# Refining a nanobody against a Streptomyces SCP domain-containing protein

A glutamate on a helix marks this site on an SCP domain-containing protein from Streptomyces. The site also includes a second glutamate, hydrophobic strand residues and several loops. Our binder is a nanobody, numbered sequentially along its chain. All structures and binding changes here are computed, and none has been confirmed by measurement.

Target: MLLAFLSCAPPARAGRPASSSPAGGDAVVAGLNQLRAGAGCAAVRLRASLRRAAQGHSSDMAAHRHLTHTGTDGSAPQDRMRTAGYRPVATGEVIEVGPAGADAAVAEWMAGPPHRAILLTCRYTDAGVGRTDSPDGAWWTLDLASRGCRPPSAGNCRTEKRRCACGAGGRRDG

Starting design: DVQLQESGGGLVQAGGSLRLSCAASGSISSFKAVGWWRQAPGKEREFVARITKYGAIYLADSVKGRFTISIDSAENTLALQMNRLKPEDTAVYYCFAVDQRIYWGQGTQVTVSS

The predicted pose of the binder on its target:
């Protein structure tokens, strides 16, 4: 009997990340950046380090079925960002379980005032998105952050065109 | 540790109405979101309706204009009012609630005869 319905070749094991997708992260950030532009904020940029931090947290939440900002290792969002190689001076994180797509996830965060405030904080410059699918739906993490400036070692700033000024503040809201 | 218990399912003629209720062992208004999914025989679960603690309501396109979701804080229940029922609404309806965890009820059968 040829009842081998190709159960021996599930595509999920073909070297793809566990349901994570750069396209999913692109869609969240594209939707977010439209909303940020409407609020007068600069667009955030996707960062591989923030994606690693956010994806790890989504997988942690899905594996333990626990919707919380604190990782099972006790980590806060900024700890995960630092471990992934991003050194934030400002951070925000929004999480959710259930929405089937990027548009729905962003819409639900925007409907809640605390989450909306995080999404529309203009000082964030960088983002990372995590998604892990489960029987409970998708587990989403959006990490937002900005980096500080590092002073030049010789006290020399080579050009005034750099966004990070020596000894000066970073970007301002508004 | 949160328990959800559905009631109000049954058999109804096409065009009829049913009201489903979901009782929670904790305060239903304290969840981040509560709602309903359904599963027809041989099909995957499908989203029906969701209400957030901030009052935002989401309905599947297939039920918009026919179904209404609401919370009764005094009775501590979630309700789904289902009007103008169609045979394709036949399914087991599951209540869910989200806080730091996601909780599912056991389901209640809705059968719509043509």
């Amino acid at each position: 009997m040829l009842l081998a319905f190709l159960s021996c070749a599930p595509p999920a094991r073909a070297g793809r990340p566990a349901s994570s997708s750069p396209a999913g992260g692109d869609a969240v950030v594209a939707g977010l950046n439209q909303l940020r532009a409407g609020a007068g904020c600069a667009a955030v940029r996707l960062r591989a380090s923030l994606r690693r931090a956010a994806q790890g947290h989504s997988s942690d939440m899905a594996a333990h079925r626990h919707l919380t900002h604190t990782g099972t290792d006790g980590s806060a969002p900024q700890d995960r960002m630092r471990t992934a190689g991003y050194r934030p001076v400002a951070t925000g994180e929004v999480i959710e379980v259930g929405p089937a797509g990027a548009d729905a996830a962003v819409a639900e965060w925007m409907a809640g005032p605390p989450h909306r405030a995080i999404l529309l904080t203009c000082r964030y410059t960088d983002a990372g998105v995590g998604r892990t699918d489960s029987p409970d739906g998708a587990w989403w993490t959006l990490d937002l952050a900005s980096r500080g400036c590092r002073p030049p070692s010789a006290g020399n700033c080579r050009t005034e065109k750099r966004r990070c000024a020596c000894g000066a503040g970073g970007r301002r809201d508004g | 540790d949160v328990q959800l218990q559905e009631s109000g399912g049954g058999l109804v003629q096409a065009g009829g109405s049913l009201r489903l209720s979901c009782a929670a062992s904790g305060s239903i208004s304290s969840f981040k979101a509560v709602g309903w999914w359904r599963q027809a025989p041989g099909k995957e679960r499908e989203f029906v309706a969701r209400i957030t603690k901030y009052g935002a309501i989401y309905l599947a396109d297939s039920v918009k204009g026919r179904f209404t979701i609401s919370i009764d804080s005094a009775e501590n229940t979630l309700a789904l009012q289902m009007n103008r029922l169609k045979p394709e609404d036949t399914a087991v309806y599951y209540c869910f609630a989200v806080d730091q965890r996601i909780y599912w009820g056991q389901g209640t059968q809705v059968t719509v005869s043509s």

Each round makes one change to the working design, the best so far, and compares the two.

## Round 1: I102V

The binder's Ile102, in CDR3, packs against target Asp136. Binding-wise, the I102V variant is predicted to be greatly improved, and it becomes the working design. Val102 touches target Arg65, Val97 and Trp139 as well as Asp136. The gain may reflect CDR3 settling against this partly hydrophobic patch, more than any special property of valine.

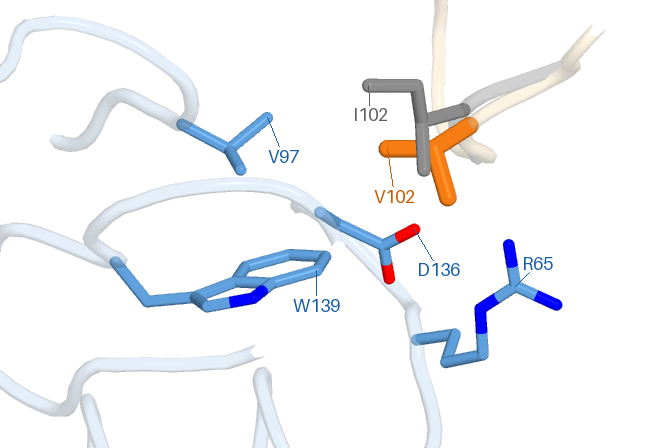
I102V beside target Arg65, Val97, Asp136 and Trp139, with the old side chain gray, the new one orange and the target's residues blue. Throughout, dashed lines are the polar contacts of just the one model drawn; the text counts only contacts that most of the models share.

## Round 2: R50S

In CDR2, Arg50 forms salt bridges with target Glu96 and Glu108 and hydrogen-bonds to the Val97 backbone. With R50S, the nanobody is expected to bind far less strongly, so Arg50 stays. The variant finds no reliable pose, probably because short, neutral serine cannot bridge two carboxylates.

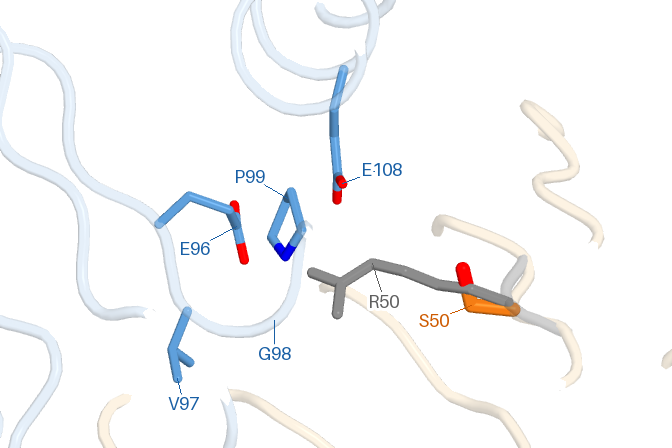
R50S laid onto the earlier design's pose, with target Glu96, Val97, Gly98, Pro99 and Glu108.

## Round 3: F96L

The binder's Phe96, in CDR3, only grazes target Asp136. With F96L, the predicted hold on the target tightens, and the change is kept. Leu96 makes no lasting target contact, but Val102 gains a backbone hydrogen bond to target Arg65. The benefit is probably indirect, with the smaller side chain letting the loop adjust.

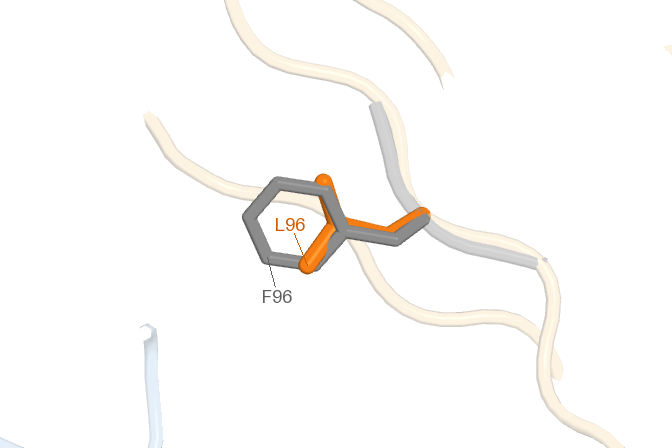
F96L, with the old binder laid onto the new pose and no target residue close enough to be drawn.

## Round 4: Y54M

Tyr54, in CDR2, rests on target Gly112 and Pro113. The computed affinity of Y54M comes out far behind the working design, and tyrosine remains. The variant's placement is uncertain. Glycine and proline offer good surfaces for a flat aromatic ring, which flexible methionine likely cannot replace.

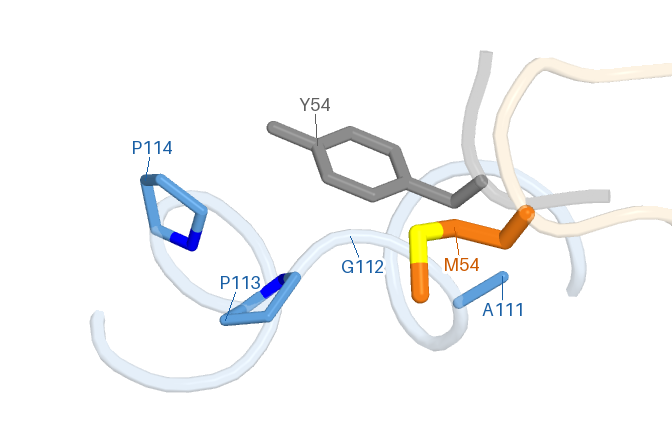
Y54M near target Ala111, Gly112, Pro113 and Pro114.

## Round 5: Y58Q

Tyr58, also in CDR2, packs on target Glu108 and hydrogen-bonds to its backbone. The Y58Q variant binds more strongly in the model and becomes the working design. Gln58 gives up that bond but lies against both Ala104 and Glu108. The binder's Ala56 now touches Glu108 too, and its Arg101 bonds to the target's Arg65 backbone. Removing the bulky ring may let CDR2 sit better along the helix.

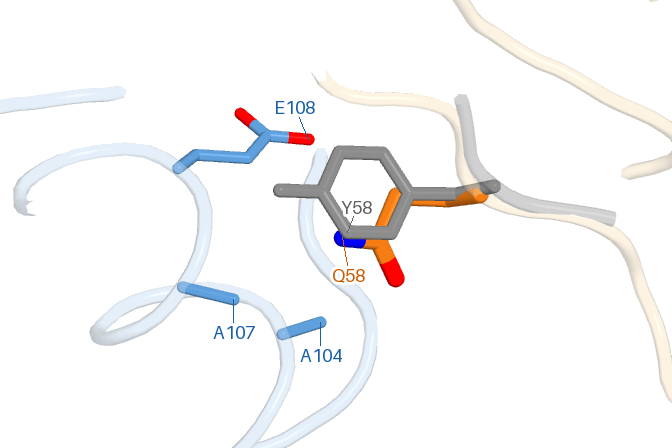
Y58Q beside target Ala104, Ala107 and Glu108.

## Round 6: T52N

Thr52, in CDR2, packs against target Glu108. T52N leaves the binder's predicted potency about the same, so it is not adopted. Asn52 only brushes Glu108 and Ala111, and the binder's Ala56 loses touch with Glu108. These small contacts seem to contribute little.

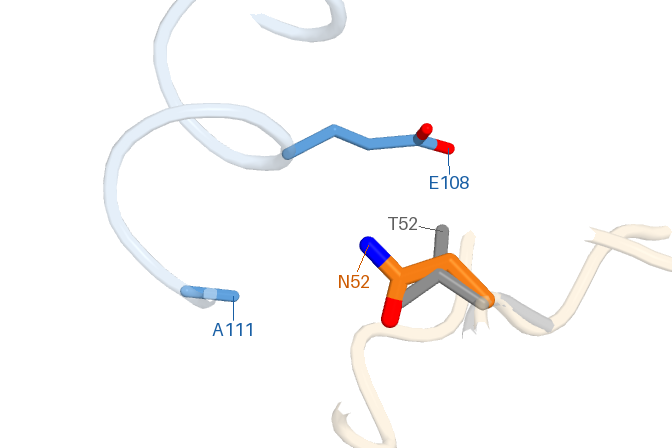
T52N beside target Glu108 and Ala111.

## Round 7: K32E

Lys32, in CDR1, has only glancing contact with target Leu67. Predicted binding of K32E is essentially unchanged, and lysine stays. Glu32 brushes target His115 instead. Tolerance of a charge reversal suggests that this position lies at the interface's edge.

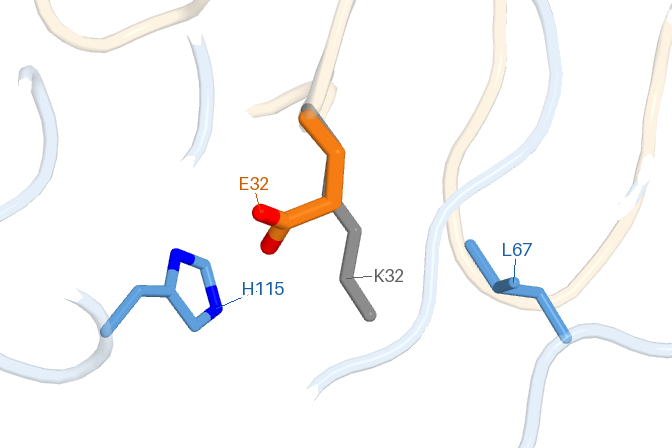
K32E near target Leu67 and His115.

## Round 8: R50D

The binder's Arg50 pairs with target Glu96 and Glu108, bonds to the Val97 backbone and packs along Gly98 and Pro99. Given R50D, the nanobody is expected to bind far more weakly, and the change is dropped. No dependable pose emerges. Like serine, aspartate lacks arginine's reach and positive charge, and it probably also repels the glutamates.

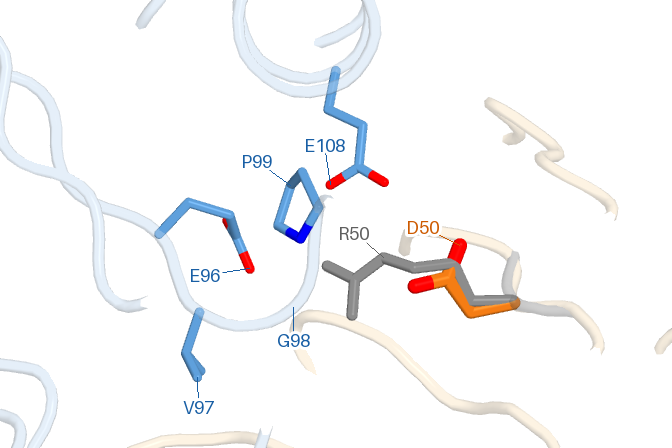
R50D laid onto the earlier design's pose, with target Glu96, Val97, Gly98, Pro99 and Glu108.

## Round 9: Q100E

Gln100, in CDR3, hydrogen-bonds to target His66 and pairs backbone to backbone with Leu67. With Q100E, the modelled hold barely shifts, so glutamine is retained. Glu100 loses the His66 bond but keeps the backbone pairing, which needs no particular side chain and may matter more.

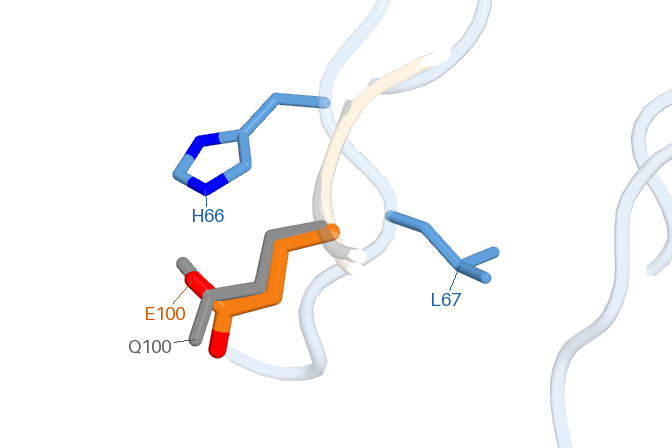
Q100E beside target His66 and Leu67.

## Round 10: A56V

Ala56, in CDR2, touches target Glu108. The predicted affinity of A56V comes out about even, and alanine stays. Val56 meets the same glutamate, so its extra carbons apparently fit without finding a new partner.

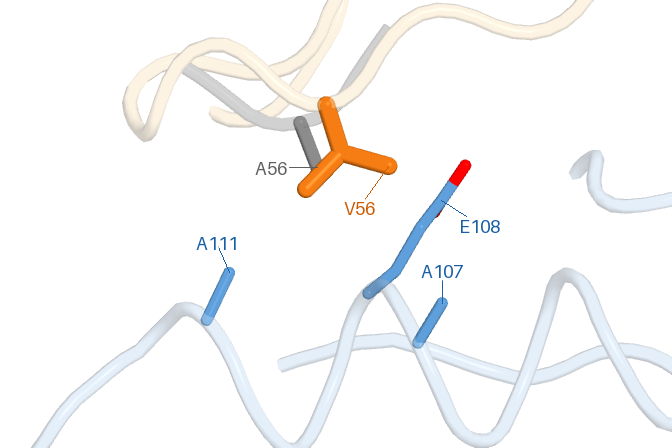
A56V near target Ala107, Glu108 and Ala111.

## Round 11: Q58R

The binder's Gln58 lies against target Ala104 and Glu108. The Q58R variant is computed to bind far more weakly than the working design and is set aside. Arg58 touches the same residues but forms no salt bridge with Glu108. The binder's Tyr54 picks up target Pro114, while its Arg101 loses target His64, Arg65 and His66. The long, charged side chain may shift the whole nanobody, though the contacts do not fully explain so large a drop.

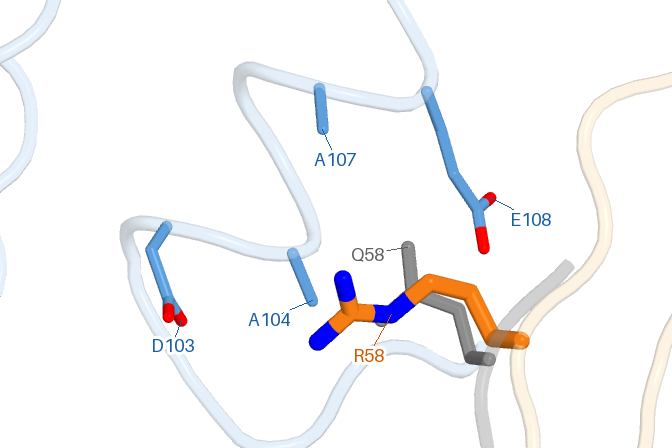
Q58R near target Asp103, Ala104, Ala107 and Glu108.

## Round 12: Q58I

Again the change is to Gln58, which packs on target Ala104 and Glu108. Q58I renders the binder neither more nor less potent in the prediction, and glutamine remains. Ile58 keeps both contacts. Together with tyrosine and arginine, this suggests that moderate size matters more here than hydrogen bonding.

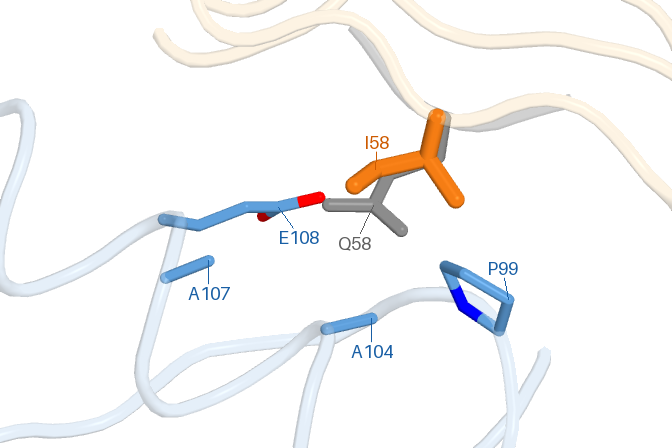
Q58I near target Pro99, Ala104, Ala107 and Glu108.

## Round 13: V102I

Val102 packs on target Val97, Asp136 and Trp139, and makes a backbone hydrogen bond to Arg65. Binding-wise, V102I is predicted to be about unchanged, so valine stays. Ile102 keeps the packing, although neither it nor the binder's Arg101 bonds to Arg65.

This reversal does not undo round 1's large predicted gain. Isoleucine now reaches the hydrophobic patch too, perhaps helped by the intervening changes. A substitution's effect can depend on its background.

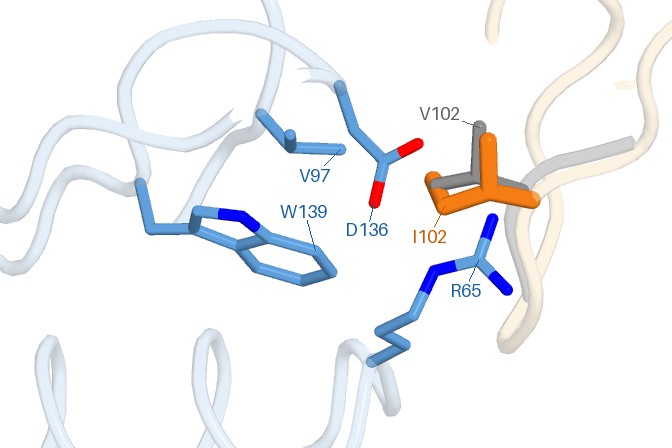
V102I beside target Arg65, Val97, Asp136 and Trp139.

## Round 14: R101Y

Arg101, in CDR3, hydrogen-bonds to the backbones of target His64 and Arg65 and packs on His66. With R101Y, the nanobody is expected to bind about as strongly, and arginine is kept. Tyr101 both packs on His66 and hydrogen-bonds to it, plausibly offsetting the lost backbone bonds.

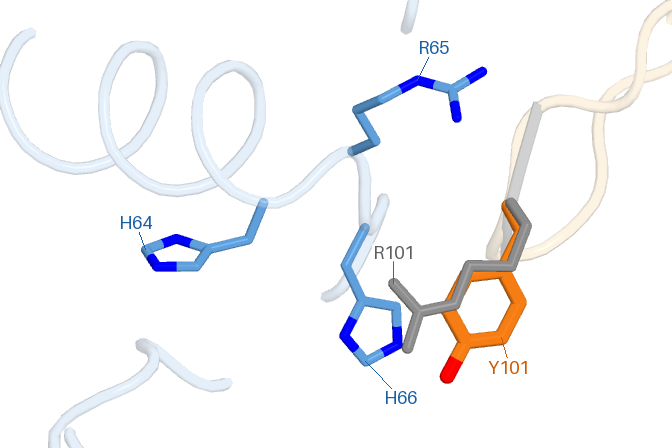
R101Y beside target His64, Arg65 and His66.

## Round 15: Y54W

The binder's Tyr54 covers target Ala111, Gly112 and Pro113. With Y54W, the computed hold is about the same, so tyrosine stays. Trp54 keeps these contacts and extends to Pro114. Set beside methionine, this suggests that an aromatic face matters, while a larger one adds little.

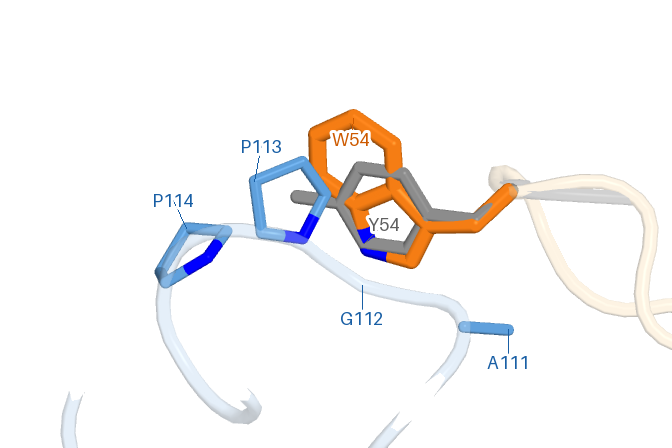
Y54W, with the old binder laid onto the new pose, beside target Ala111, Gly112, Pro113 and Pro114.

## What this target wants from a binder

The best design comes from round 5 and carries Y58Q/F96L/I102V. It has a confidently modelled interface and is predicted to bind far better than the start.

Final design: DVQLQESGGGLVQAGGSLRLSCAASGSISSFKAVGWWRQAPGKEREFVARITKYGAIQLADSVKGRFTISIDSAENTLALQMNRLKPEDTAVYYCLAVDQRVYWGQGTQVTVSS

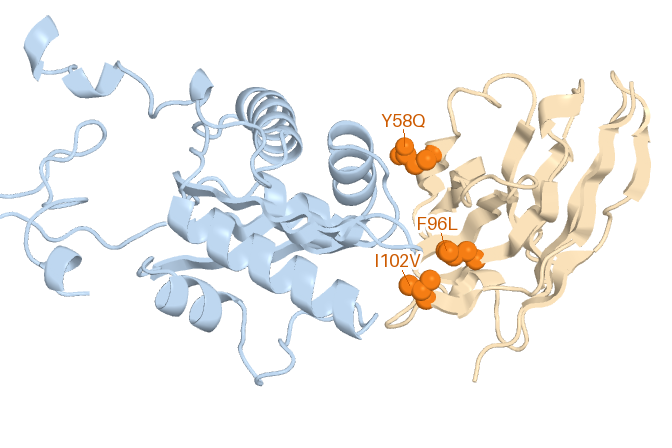
The whole final complex, with the target pale blue, the binder pale orange and side chains that differ from the start as orange spheres.

In CDR2, the predictions favor arginine at 50 to bridge target Glu96 and Glu108, and an aromatic ring at 54 over Gly112 and Pro113. Position 58 suits a medium-sized neutral side chain, glutamine or isoleucine, against Ala104 and Glu108.

In CDR3, they favor valine at 102 against target Val97, Asp136 and Trp139, with isoleucine comparable in the refined design. Leucine is preferred to phenylalanine at binder position 96. Residue 100 pairs its backbone with target Leu67, and either arginine or tyrosine at 101 can engage His66. The binder's Trp37, Val98 and Trp104 also touch the target but are untested.

Binder positions 32, 52, 56 and 100 tolerate the changes tried without predicted gain. The changes to avoid, by these predictions, are a short or acidic residue at 50, loss of the ring at 54, and arginine at 58, however inviting the nearby glutamate looks.